Scientist: The target is the flagellar protein FliT from Alcaligenaceae.

Target sequence: MNTSVLGHYETIARISHRMLDEAQAKRWDQVLSLGEQYRQAVEVLRNQGVLSDNDREARRALISGILDDDARIRALIFPELERLGTLIGDLRHQRNVLQSYCKQSGHP

Starting minibinder: MEEFIDYYALYKRHAIQSMKYLKEAQKKIKKLIDDDDDDDEEKLEELQKILNFTKKQLKEADKFRKKILKALQ

All structures and binding effects here are computational estimates, untested by experiment.

What does Y8F do in the binder's first helix?

Colleague: Predicted binding is stronger, so this becomes the running best. Tyr8 hydrogen-bonds to the target's Tyr38 and packs against it, Val42 and Ile66. Phe8 gives up Tyr38, keeps the other contacts and adds Ile12. This greasy patch probably suits a ring without a hydroxyl.

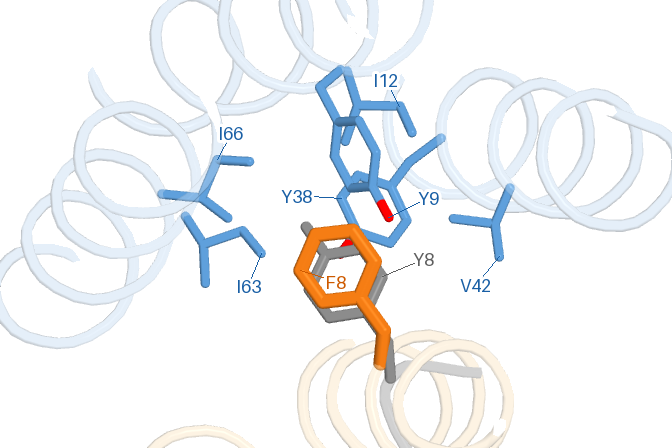
Y8F near target Ile12, Tyr38, Val42 and Ile66, with the old side chain gray, the new one orange and target residues blue. Dashes in these pictures mark polar contacts in a single prediction; some don't hold up in repeat predictions, and the text doesn't count them.

Scientist: And L58M, in the second helix?

Colleague: Predicted binding is essentially unchanged, so Leu58 stays. Leucine lies against the target's Arg74 and Phe78, while methionine meets Ile77 and Phe78, apparently an even trade.

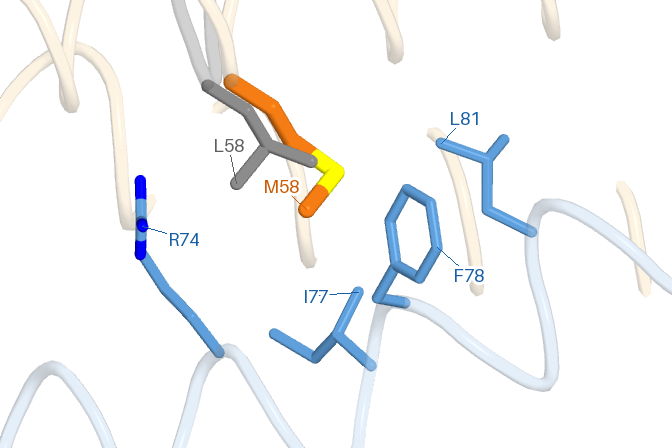
L58M beside target Arg74, Ile77 and Phe78.

Scientist: What about E41Y+L44I, near the start of that helix?

Colleague: The pair is computed to be neutral and is not kept. Glu41 forms salt bridges with the target's Arg92 and Arg95, whereas tyrosine only rests against Arg95. Ile44 retains leucine's contact with target Leu91 but exchanges Arg92 for Arg95. The binder's Gln48 gains a hydrogen bond to Arg92.

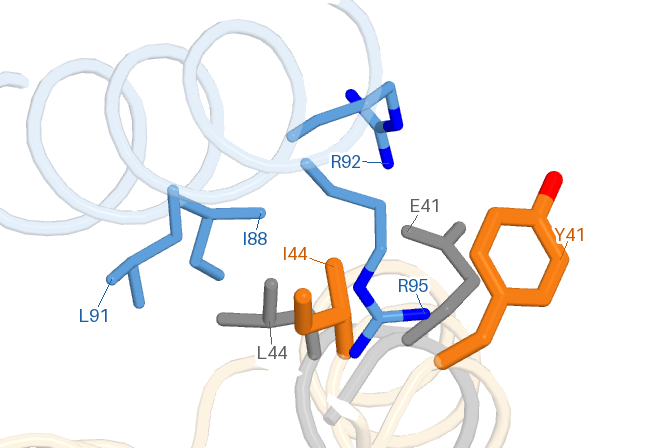
E41Y+L44I with target Leu91, Arg92 and Arg95.

Scientist: How does E41Y fare alone?

Colleague: It is a poorer predicted binder than the running best. Tyr41 again touches the target's Arg95, and losing the salt bridges is the likely cost. The comparison suggests that L44I offsets this in the previous design, perhaps through the new bond from the binder's Gln48.

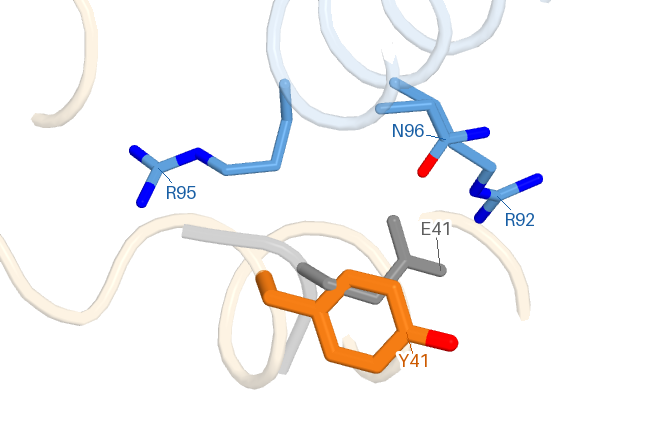
E41Y near target Arg92 and Arg95.

Scientist: What happens with F4Q, early in the first helix?

Colleague: Predicted binding is reduced, so Phe4 remains. Its ring nestles against the target's Tyr9, Arg59 and Ile63, while glutamine only grazes Arg59. A smaller, polar side chain seems unable to cover this surface.

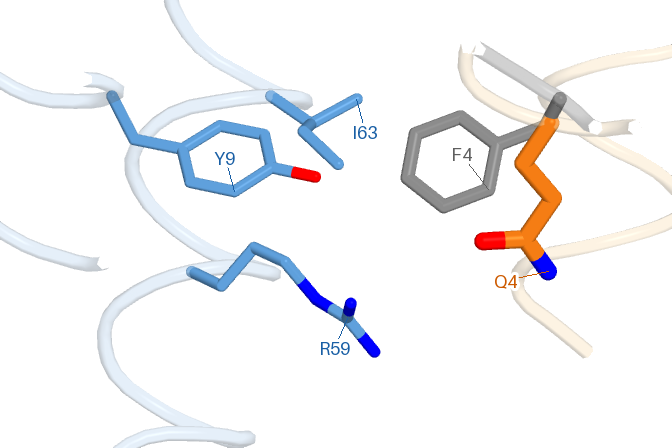
F4Q with target Tyr9, Arg59 and Ile63.

Scientist: And F8K?

Colleague: That is computed to be unfavorable, and Phe8 stays. Lysine loses the ring's contacts with the target's Ile12, Val42 and Ile66 and finds no lasting partner. Those side chains offer nothing to balance a charge, which probably explains it.

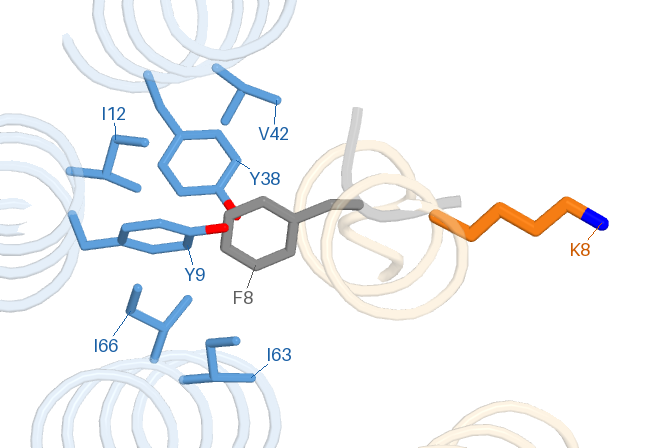
F8K near target Ile12, Val42 and Ile66.

Scientist: What does E41Y+E45Y do in the second helix?

Colleague: Predicted binding is weaker, so both glutamates stay. Tyr41 trades the salt bridges to the target's Arg92 and Arg95 for contact with Gln99. Tyr45 loses glutamate's bridge to Arg92 and settles on nothing. The binder's Asp40 now pairs with Arg95, apparently without compensating. E41Y is unfavorable alone, so the loss cannot be pinned on E45Y.

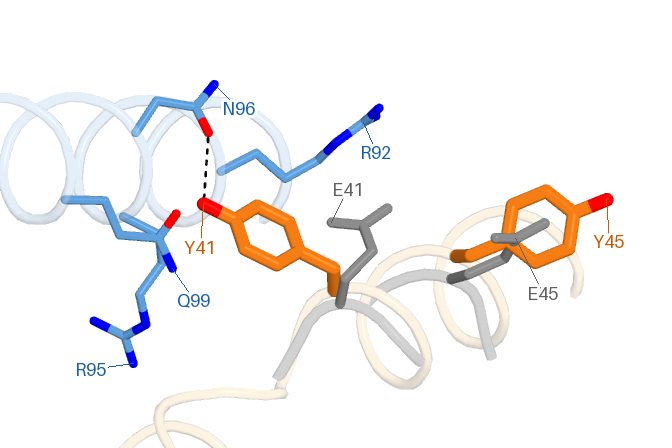
E41Y+E45Y with target Arg92, Arg95 and Gln99.

Scientist: How about R65K, farther along that helix?

Colleague: Predicted binding is improved, making this the running best. Both side chains lie against the target's Leu67, but arginine also sits close to the positive Arg74. Lysine avoids that approach in this design, which may ease repulsion.

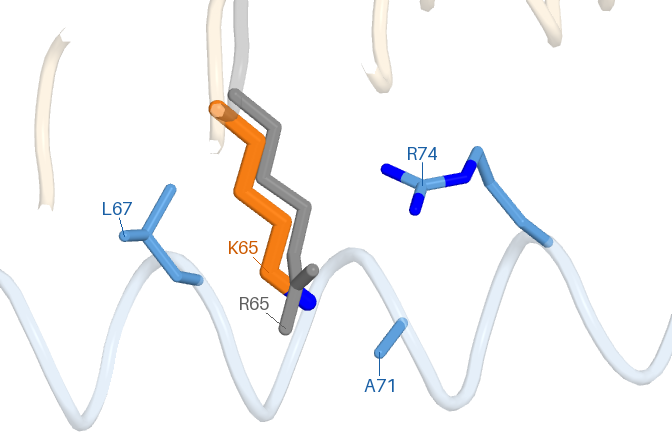
R65K near target Leu67 and Arg74.

Scientist: What comes of Y11F+I29L, both in the first helix?

Colleague: This is a better predicted binder, and both changes carry forward. Phe11 keeps tyrosine's packing against the target's Leu67 and Asp70 but loses the hydrogen bond to Asp70, which now forms a salt bridge with the binder's Lys65. Position 29 shifts from target Leu84 and Ile88 to Leu87. Neither change appears alone, so the credit cannot be divided.

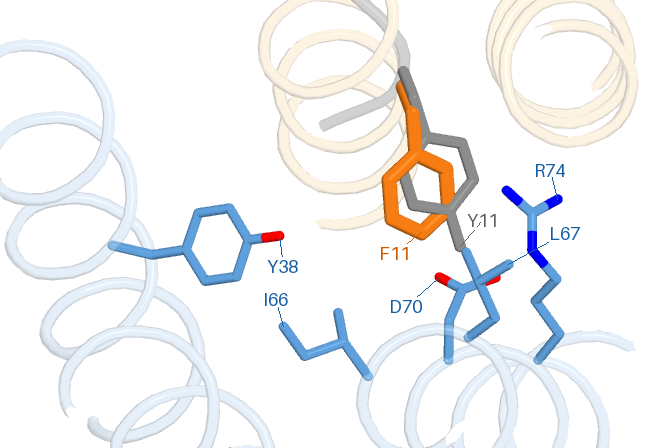
Y11F beside target Leu67 and Asp70.

Scientist: And A61S, in the second helix?

Colleague: It is computed to be favorable and joins the running best. Alanine and serine both just brush the target's Arg74, so the local contacts do not explain the gain. Elsewhere, the binder's Phe8 reaches target Ile63 and its Phe11 reaches Ile66, possibly reflecting a subtle repositioning.

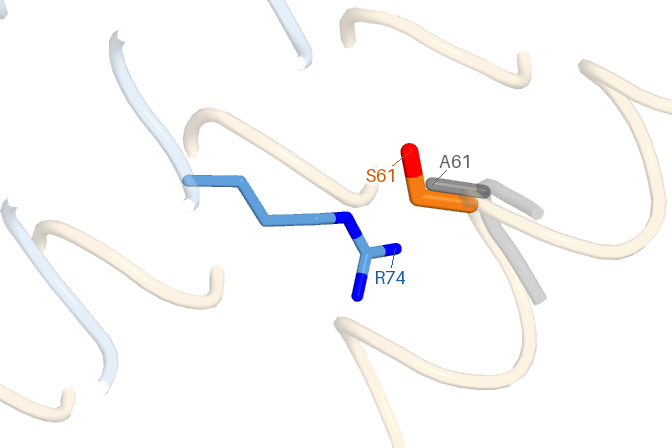
A61S next to target Arg74.

Scientist: What about E45Y+D62Q, on the same helix?

Colleague: Predicted binding is about the same, and neither is kept. Tyr45 gives up the salt bridge to the target's Arg92 and scarcely meets it. Gln62 hydrogen-bonds to target Arg74, which aspartate only skims. The loss and gain may cancel, or both may matter little.

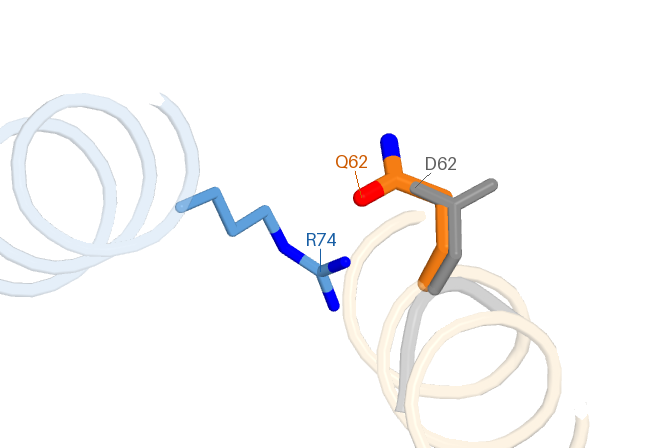
D62Q next to target Arg74.

Scientist: What does M1Q do at the binder's N-terminus?

Colleague: Predicted binding is far weaker, so Met1 stays. Methionine has no persistent target contact in the running best, and glutamine only brushes the target's Gly49 and Val50. Farther off, the binder's Lys65 loses its bridge to target Asp70, and its Gln26 stops packing against Glu80. The contacts do not account for so large a drop.

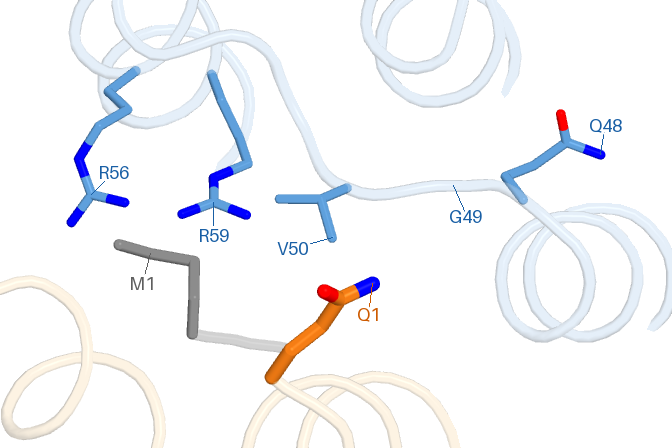
M1Q near target Gly49 and Val50.

Scientist: And I5V, in the first helix?

Colleague: There is no real predicted difference, and Ile5 remains. Isoleucine presses against the target's Leu45 and Arg46, whereas the shorter valine only lightly touches them and Tyr9. Close packing here appears dispensable.

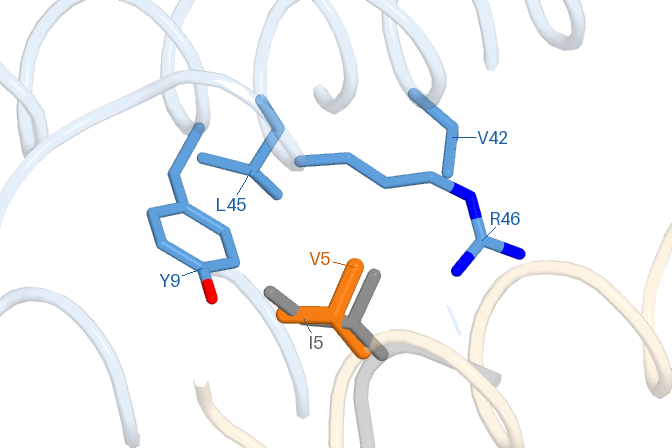
I5V with target Tyr9, Leu45 and Arg46.

Scientist: How does I16V fare, midway along that helix?

Colleague: It is computed to be neutral, so the running best keeps Ile16. Isoleucine covers the target's Gly35, while valine makes only glancing contact with Gly35, Leu32 and Met19. The extra carbon seems to contribute little.

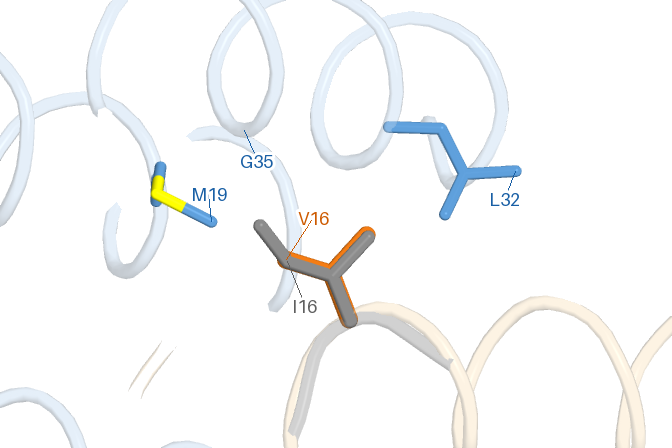
I16V with target Met19, Leu32 and Gly35.

Scientist: What about L72P, near the binder's C-terminus?

Colleague: Predicted binding holds level, and the change is not adopted. Proline loses leucine's contact with the target's Ile63, while the backbone of the binder's Gln73 gains a hydrogen bond to target Arg56. Proline usually disrupts helices, but so near the end there is probably little to disturb.

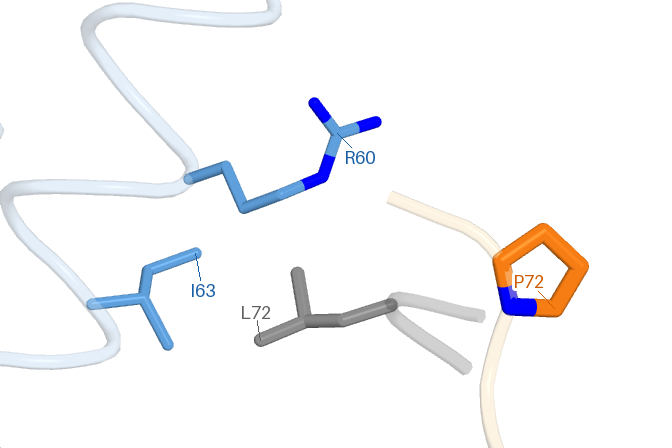
L72P near target Arg60 and Ile63.

Scientist: And E41D?

Colleague: Predicted binding is effectively unchanged, so Glu41 stays. In the running best, glutamate pairs with the target's Arg92 and leans on Arg95. Aspartate pairs with Arg95 instead. Set beside E41Y, this suggests that the negative charge matters more than which arginine it meets.

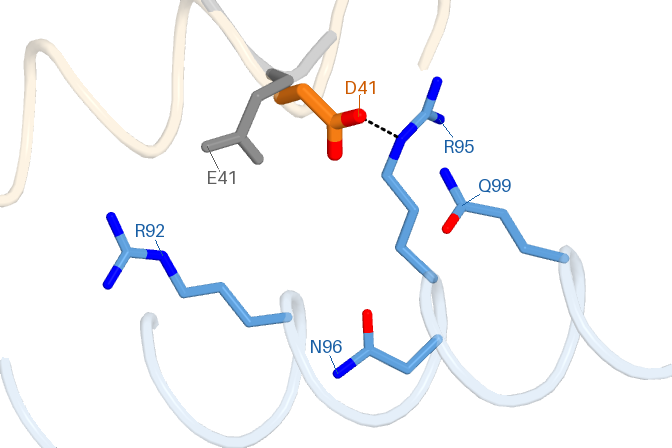
E41D near target Arg92 and Arg95.

Scientist: What does L58I do?

Colleague: It is a comparable predicted binder and is not kept. Leu58 contacts the target's Arg74 and Phe78 and makes a backbone hydrogen bond to Arg74. Isoleucine retains only the packing against Arg74. As with methionine, the site seems to tolerate a different hydrophobic shape.

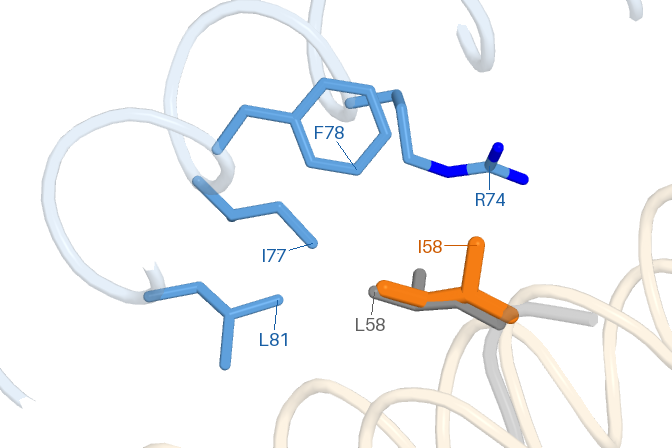
L58I beside target Arg74 and Phe78.

Scientist: Which design is best overall?

Colleague: The one carrying Y8F+Y11F+I29L+A61S+R65K. It is a far better predicted binder than the start, with a confidently modeled interface.

Final sequence: MEEFIDYFALFKRHAIQSMKYLKEAQKKLKKLIDDDDDDDEEKLEELQKILNFTKKQLKESDKFKKKILKALQ

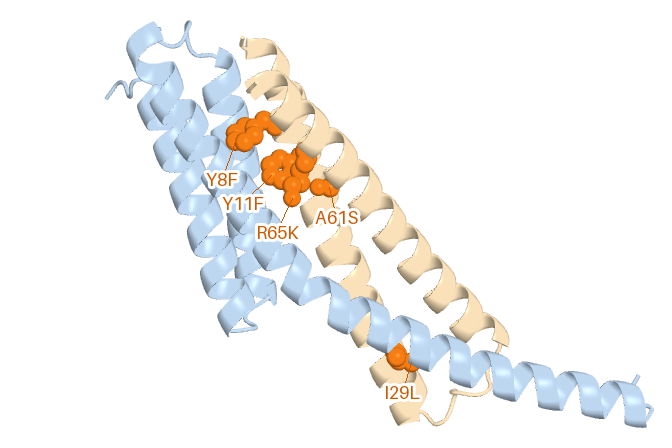
The final complex, with the target pale blue, the binder pale orange and side chains that differ from the start shown as orange spheres.

Scientist: So what does this target want from a binder?

Colleague: The predictions favor two helices covering a long hydrophobic surface. Binder positions 4 and 8 do best with phenylalanine, against the target's Tyr9, Ile12, Val42, Ile63 and Ile66. Phe11 and Leu29 are favored as a pair. The binder's Met19, Leu22, Leu47 and Leu51 cover the stretch from target Ile77 to Ile88, though their individual importance is untested.

Among polar side chains, the predictions favor an acid at binder position 41, facing the target's Arg92 and Arg95, and serine over alanine at 61. They prefer lysine to arginine at 65, where it ends up bridging to target Asp70, though still near Arg74. Similar hydrophobic side chains are tolerated at 5, 16 and 58.

They argue against glutamine at binder position 4, lysine or tyrosine at 8, tyrosine as a lone change at 41 and, for unclear reasons, especially glutamine in place of Met1.